The starting design is a 67-residue minibinder that lays two helices against its target, the FAD assembly factor SdhE from Acetobacter. Whether a change strengthens or weakens binding is a computed prediction, as is every structure here, and no measurement confirms it.

Target sequence: MQDNFTASSPSSSSSASGVAEDNLAARRRRLKFRANHRGTFETDILIGGFVEANADTMTAEELTDMENILEMPDPELTDWLFGRLPLPEEKATPMLRRMVEDSRIRRGG

Starting binder: PPPPPGSRRYRRYRKRELRDALRRLEEFARILEEQVRRNDSPYLRNILRRFYRAIRKVRRELRELDQ

Backbone model:
């Protein structure tokens, strides 16, 4: 029974990197707030829903990517998320591709 | 520009804004219902539930403004 599933919480309680972890936690909380306060019901739900589901597992680089995505116009974001328009290659980042893939029906296979 | 809060013009403006939002919410919910049917997931179901909650809230606010 020693090969059981272990959560990461016991190793994260040490004081070795508490300040850096607090900074990431603050970034994640601010990101969730920004994503949930876009100004329309549909953008709060779509963008807020993705961030709520994913922010706690984003790396610092992924958080930066997502923070930049939140600067994009919401009408374009919603069109991509619902699959009304294809995601342009020149605007695609790794996080934006993931966001679009999670939110819409697979098209053409 | 929106009229001052509490005016009769603000009520008309707010009702129009909420009706427009309701039409968009209902459209997105129909699209999302189809997405859930084709590719069901707990994530998509949670998003759809949030759309239903928002629709209920907007309908309630419209009823309050009509009184």
């Amino acid at each position: 029974m020693q090969d059981n599933f272990t959560a990461s919480s016991p190793s994260s309680s040490s004081s070795a990197s508490g300040v850096a972890e607090d900074n990431l936690a603050a970034r994640r909380r601010r990101l969730k707030f920004r994503a949930n306060h876009r100004g329309t019901f549909e953008t709060d739900i779509l963008i807020g829903g993705f961030v709520e589901a994913n922010a706690d597992t984003m790396t610092a680089e992924e958080l930066t990517d997502m923070e930049n995505i939140l600067e994009m116009p919401d009408p374009e974001l919603t069109d991509w998320l619902f699959g009304r328009l294809p995601l342009p290659e020149e605007k695609a980042t790794p996080m934006l591709r993931r966001m679009v893939e999670d939110s819409r029906i697979r098209r053409g296979g | 520009p929106p009229p001052p809060p509490g005016s009769r013009r603000y009520r008309r403006y707010r009702k129009r804004e909420l009706r427009d939002a309701l039409r968009r919410l209902e459209e997105f919910a129909r699209i999302l219902e189809e997405q859930v049917r084709r590719n069901d997931s707990p994530y998509l179901r949670n998003i759809l539930r949030r759309f239903y909650r928002a629709i209920r809230k907007v309908r309630r606010e419209l009823r309050e403004l009509d009184q």

On the binder's first helix, Ala21 and Leu25 rest on target Phe41, Phe28 and Ile31 meet target Phe82, and Gln35 and Arg38 reach the target loop around Ile105. Binder Arg24 and Glu27 form salt bridges with target Glu42 and Arg84, respectively. The second helix, from Tyr43 to Val58, covers the target's helical surface between Phe41 and Ala53.

Each mutant carries substitutions in the binder and is compared with the current lead, initially the starting design.

## Mutant 1

Binder Phe28 packs against target Glu42, Phe82 and Arg84, and binder Tyr43 against target Phe50, Ala53 and Asp102. Does Phe28Gln/Tyr43Ser raise binding?

Result: It doesn't; predicted binding falls sharply. The mutant has no reliable pose. Each helix trades an aromatic ring for a smaller polar group, probably leaving hydrophobic target surface uncovered.

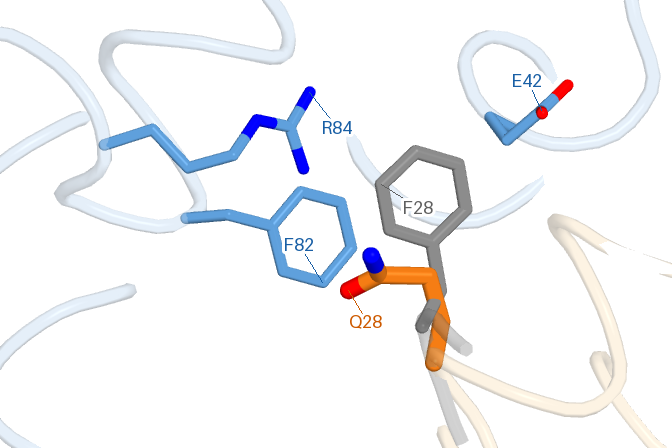
Phe28Gln beside target Glu42, Phe82 and Arg84, with the old side chain gray, the new one orange and target residues blue. Only one of the repeated predictions is pictured each time, with dashes for its possible hydrogen bonds; the description keeps to bonds found in a majority of the models.

## Mutant 2

Binder Glu34 only grazes target Ile105, while binder Phe51 sits against target Glu42, Ile45 and Leu46. Does Glu34Trp/Phe51Met bind less or more avidly than the current lead?

Result: Far less avidly, by prediction. No convincing complex emerges. Methionine may fill the central patch less well than a rigid ring, though the bulky tryptophan could also be responsible.

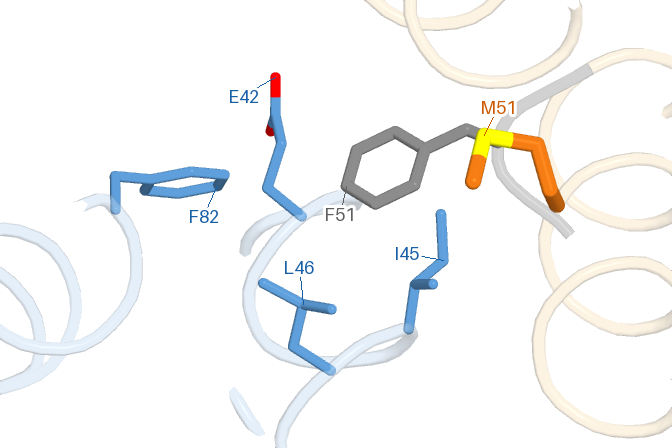
Phe51Met with target Glu42, Ile45, Leu46 and Phe82.

## Mutant 3

Binder Arg24 pairs with target Glu42, which binder Phe28 also touches. How would you rate Arg24Tyr/Phe28Tyr as a modification to binding?

Result: Very harmful, the prediction suggests. The binder's placement becomes uncertain. Tyrosine at 24 cannot form the salt bridge, and the hydroxyl added at 28 may suit the surface near target Phe82 poorly.

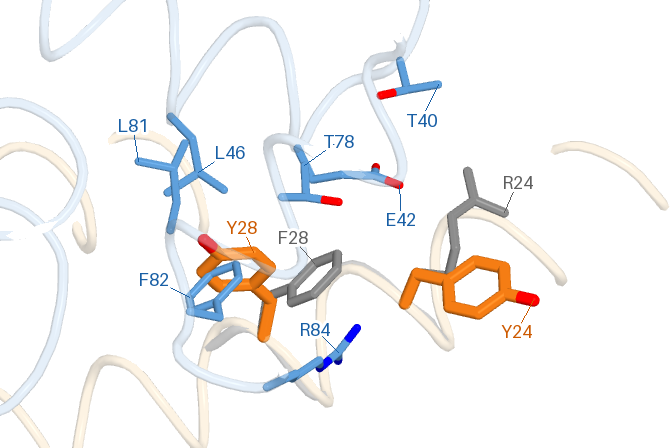
Arg24Tyr/Phe28Tyr overlaid on the earlier pose, near target Glu42, Phe82 and Arg84.

## Mutant 4

Binder Ile31 contacts target Phe82, and binder Ile47 lies over target Ile45 and Gly49. Does Ile31Pro/Ile47Met affect how the binder binds?

Result: It seems to: predicted binding weakens. The binder shifts, bringing Pro31 against target Arg107, while Met47 keeps the old contacts and adds target Arg106. Other contacts form, including a hydrogen bond from binder Gln35 to the backbone of target Ile105. However, binder Glu27 loses its salt bridge and binder Phe51 leaves target Glu42. Proline may distort the first helix enough to outweigh the gains.

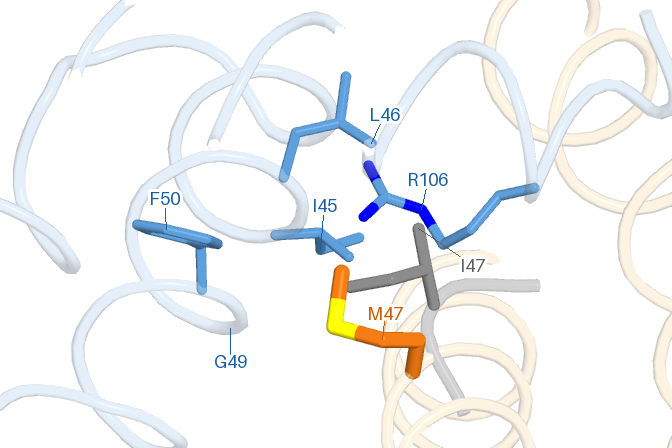
Ile47Met with target Ile45, Gly49 and Arg106.

## Mutant 5

Binder Gln35 leans on target Arg104 and Ile105, and binder Arg50 on target Ile45. True or false: would Gln35Glu/Arg50Trp favor binding?

Result: False; it is predicted to disfavor binding strongly. No dependable pose is found. Tryptophan may be too broad to lie along target Ile45 as a flexible chain does, but the new charge at 35 cannot be ruled out.

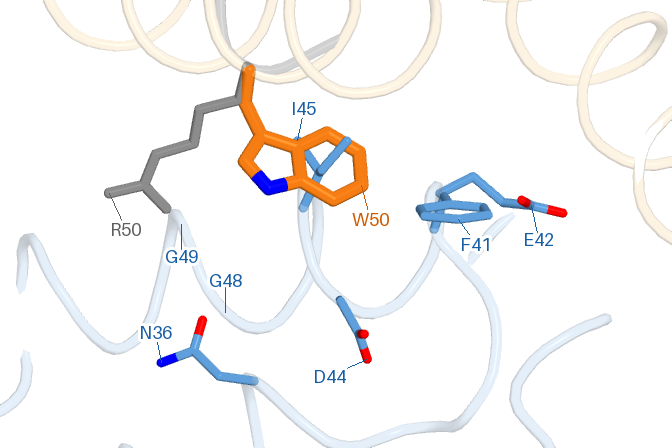
Arg50Trp overlaid on the earlier pose, near target Asp44, Ile45 and Gly48.

## Mutant 6

Binder Glu27 forms a salt bridge with target Arg84, and binder Ala54 just brushes target Phe41 and Ile45. Does Glu27Ala/Ala54Gly leave binding unchanged?

Result: No, computed binding drops steeply. The mutant cannot be placed with confidence. Alanine gives up the charge pair, and glycine may both loosen the second helix and leave a gap at the interface.

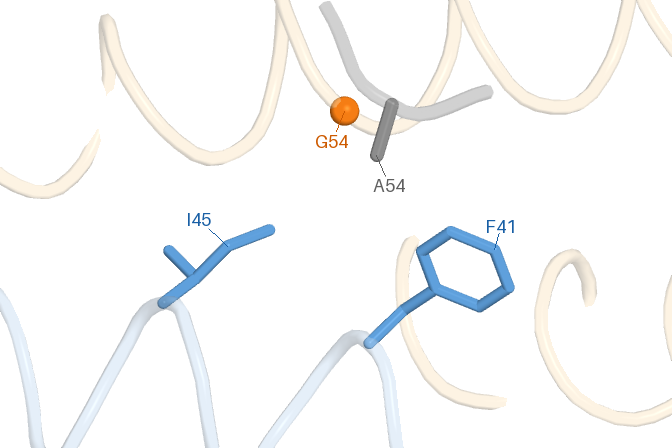
Ala54Gly with target Phe41 and Ile45.

## Mutant 7

Binder Phe28 spans target Glu42, Phe82 and Arg84, while binder Ala54 scarcely reaches target Phe41 and Ile45. Does Phe28Ile/Ala54Gln raise binding?

Result: It does, according to the prediction, and this mutant becomes the current lead. Ile28 keeps target Glu42 and Phe82, and Gln54 now packs against target Phe41 and Ile45. Binder Glu27 loses its salt bridge and binder Ile31 leaves target Phe82, so neither contact appears essential. Glutamine plausibly fills space that alanine leaves empty while isoleucine keeps 28 hydrophobic, although their contributions cannot be separated.

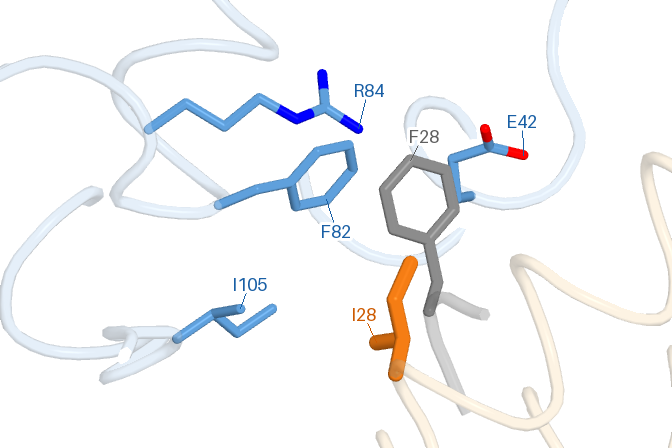
Phe28Ile with target Glu42, Phe82, Arg84 and Ile105.

## Mutant 8

In the current lead, Ile28 touches target Glu42 and Phe82, and Gln54 touches target Phe41 and Ile45. Does Ile28Asn/Gln54Met bind less or more avidly?

Result: Much less avidly, as modelled. The complex is no longer well defined. Asparagine, like glutamine in mutant 1, puts a polar amide beside target Phe82, which may be the problem. Methionine's own effect is unknown.

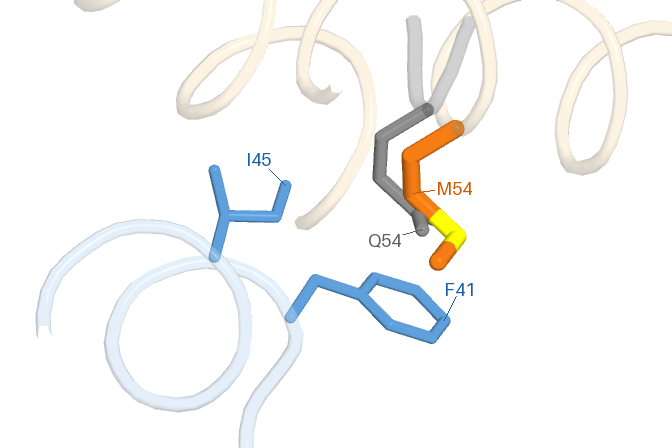
Gln54Met with target Phe41 and Ile45.

## Mutant 9

Binder Phe51 covers target Glu42, Ile45 and Leu46, and binder Val58 rests on target Phe41. How would you rate Phe51Leu/Val58Gly?

Result: Severely harmful to predicted binding. No trustworthy pose remains. Taken with mutant 2, this suggests that 51 needs a ring's shape as well as hydrophobicity. Glycine at 58 also removes a packing side chain and may weaken the helix.

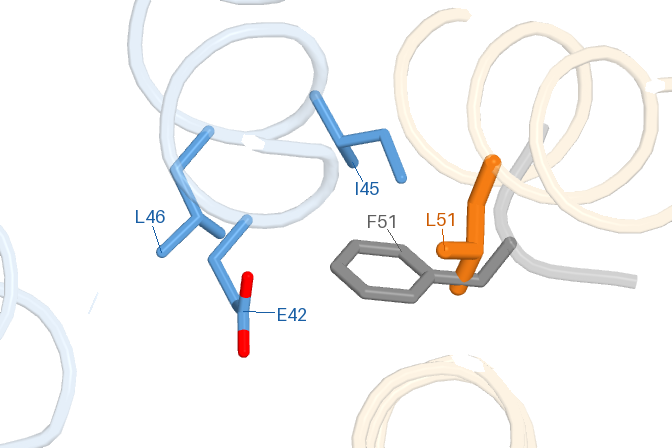
Phe51Leu with target Glu42, Ile45 and Leu46.

## Mutant 10

Binder Ile28 meets target Glu42 and Phe82, and binder Ile31 now lies against target Ile105. Does Ile28Pro/Ile31Val affect binding?

Result: It seems to: modelled binding weakens greatly. The binder finds no settled position. Proline lacks the backbone hydrogen that a helix needs, so it is a likelier cause than the modest trim to valine.

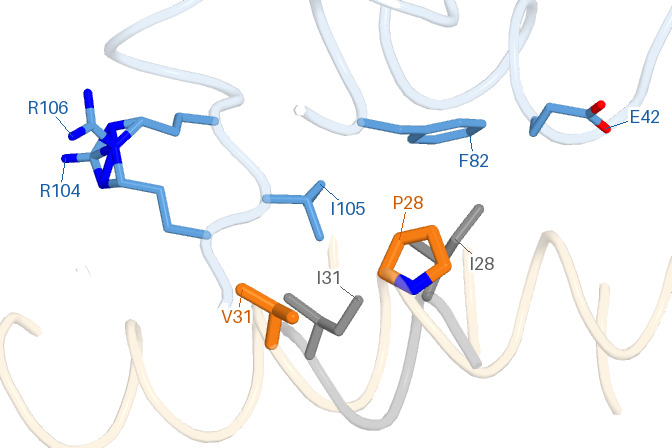
Ile28Pro/Ile31Val with target Glu42, Phe82 and Ile105.

## Mutant 11

Binder Arg8, early in the first helix, has no lasting contact with the target, while binder Ile31 packs against target Ile105. True or false: would Arg8Pro/Ile31Glu favor binding?

Result: True, by prediction, and both substitutions join the current lead. Pro8 likewise makes no stable contact, and Glu31 still touches target Ile105. The contacts alone don't explain the gain. A negative charge may suit a target loop holding Arg104, Arg106 and Arg107, and proline is generally easier to accommodate at a helix's start than in its middle.

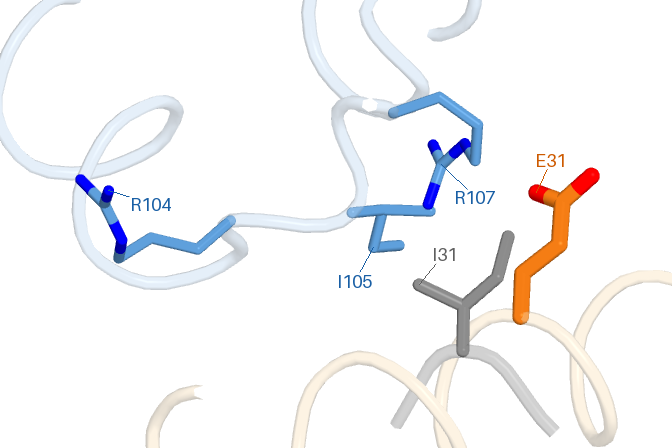
Ile31Glu with target Arg104, Ile105 and Arg107.

## Mutant 12

Binder Tyr43 lies across target Phe50, Ala53 and Asp102, and binder Leu44 skims that same aspartate. Does Tyr43Val/Leu44Thr leave binding unchanged?

Result: No, predicted binding goes far down. The pose cannot be determined reliably. Valine is probably too short to span tyrosine's patch, and both new residues branch close to the backbone, which helices tend to disfavor.

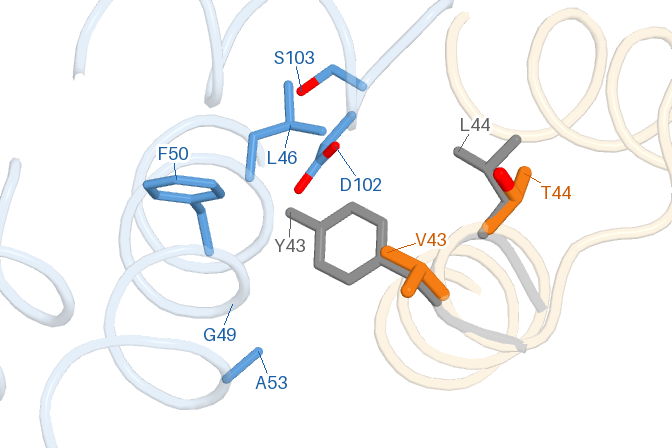
Tyr43Val/Leu44Thr overlaid on the earlier pose, near target Phe50, Ala53 and Asp102.

## Mutant 13

Binder Arg24 pairs with target Glu42, and binder Tyr43 contacts target Phe50, Ala53 and Asp102. Does Arg24Glu/Tyr43Glu raise binding?

Result: It doesn't; it lowers computed binding greatly. No credible arrangement appears. Each new glutamate would face an acidic target residue, so repulsion probably compounds the loss of the salt bridge and the ring.

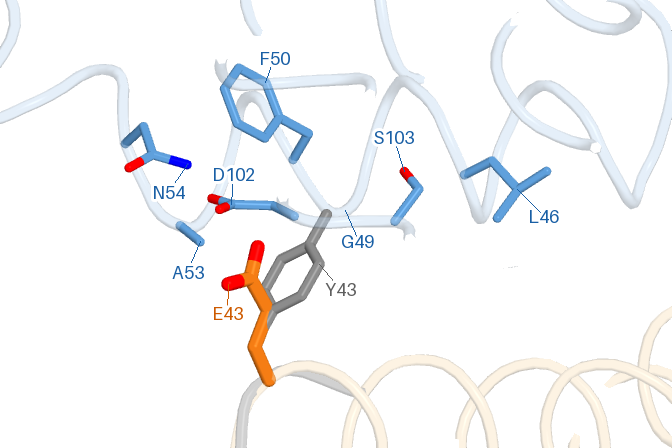
Tyr43Glu overlaid on the earlier pose, near target Phe50, Ala53 and Asp102.

## Mutant 14

Binder Arg24 both packs and pairs with target Glu42, while binder Arg50 lies along target Ile45. Does Arg24Trp/Arg50Lys bind less or more avidly than the current lead?

Result: Far less avidly, the prediction indicates. The binding geometry is left in doubt. Lysine preserves the charge and flexibility at 50, so suspicion falls on tryptophan, which, like tyrosine and glutamate before it, cannot offer target Glu42 a positive charge.

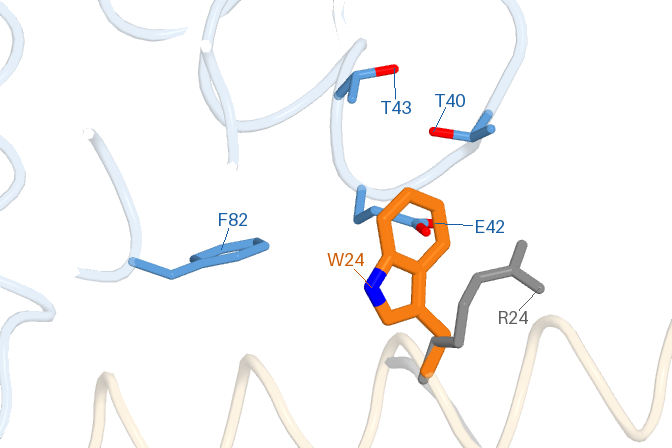
Arg24Trp overlaid on the earlier pose, near target Thr40, Glu42 and Phe82.

## Mutant 15

Binder Ile28 sits against target Glu42 and Phe82, and binder Tyr43 against target Phe50, Ala53 and Asp102. How would you rate Ile28Phe/Tyr43His?

Result: Very harmful, as computed. In a shifted pose, Phe28 keeps isoleucine's partners and adds target Thr78 and Arg84, but His43 only grazes target Asp102. Binder Leu18, Leu25 and Ile47 lose contact with target Phe41, Glu42 and Gly49, respectively. Since phenylalanine is accommodated at 28 in the starting design, the smaller, more polar histidine is the likelier cause.

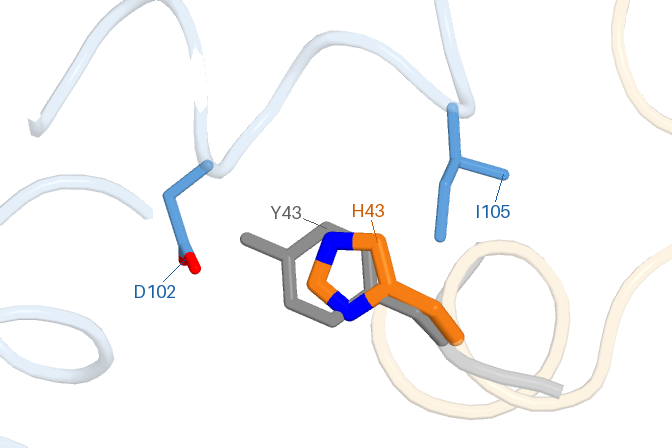
Tyr43His with target Asp102 and Ile105, the earlier binder overlaid on the new pose.

## Mutant 16

Binder Asn39, at the end of the first helix, lightly touches target Arg104, and binder Arg50 packs against target Ile45. Does Asn39Thr/Arg50Lys affect binding?

Result: It seems to: predicted binding improves, making this mutant the current lead. Thr39 has no persistent target contact and Lys50 stays on target Ile45, so the contacts offer no clear explanation. Lysine is evidently tolerated here, which strengthens the case against Arg24Trp in mutant 14.

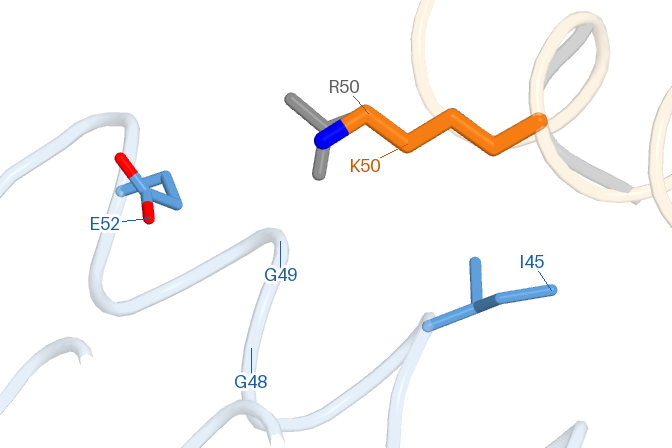
Arg50Lys with target Ile45, Gly48, Gly49 and Glu52.

## The best design

Mutant 16 is the best overall, carrying Arg8Pro/Phe28Ile/Ile31Glu/Asn39Thr/Arg50Lys/Ala54Gln. It is predicted to bind far better than the starting design, and its interface is modelled with confidence.

Final binder: PPPPPGSPRYRRYRKRELRDALRRLEEIARELEEQVRRTDSPYLRNILRKFYRQIRKVRRELRELDQ

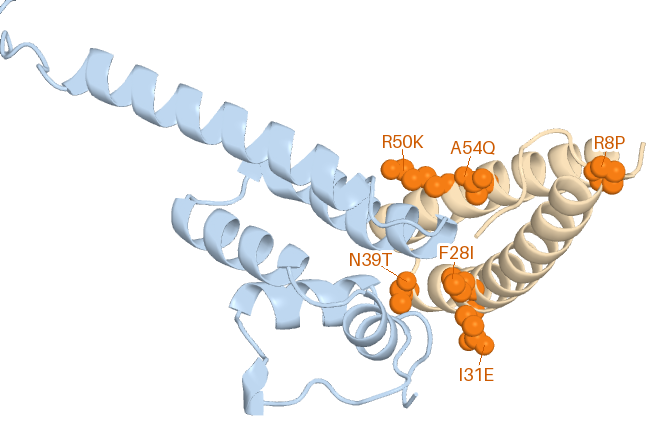
The whole final complex, with the target pale blue, the binder pale orange and the side chains that differ from the start as orange spheres.

## What the target wants

Because the substitutions come in pairs, each position's preference is an inference. The predictions favor close cover of target Phe41, Ile45 and Leu46. Binder Leu18, Ala21, Leu25 and Val58 surround the phenylalanine, Gln54 reaches both it and the isoleucine, and the ring of Phe51 lies over the isoleucine and leucine. Binder Ile47 covers target Gly49, and a long, flexible lysine or arginine at 50 suits target Ile45.

Around this center, the predictions favor arginine at 24 to pair with target Glu42, and a hydrophobic isoleucine or phenylalanine at 28 against target Phe82. They favor tyrosine at 43, which spans target Phe50, Ala53 and Asp102 and, in the best design, hydrogen bonds to the backbone of that phenylalanine. At the target's basic loop, binder Glu31 and Leu32 pack against Ile105, and the glutamate forms a salt bridge with target Arg106.

The predictions argue against replacing binder Arg24, Tyr43 or Phe51, putting polar groups at 28 or a bulky ring at 50, and placing proline or glycine within the contacting stretches of either helix.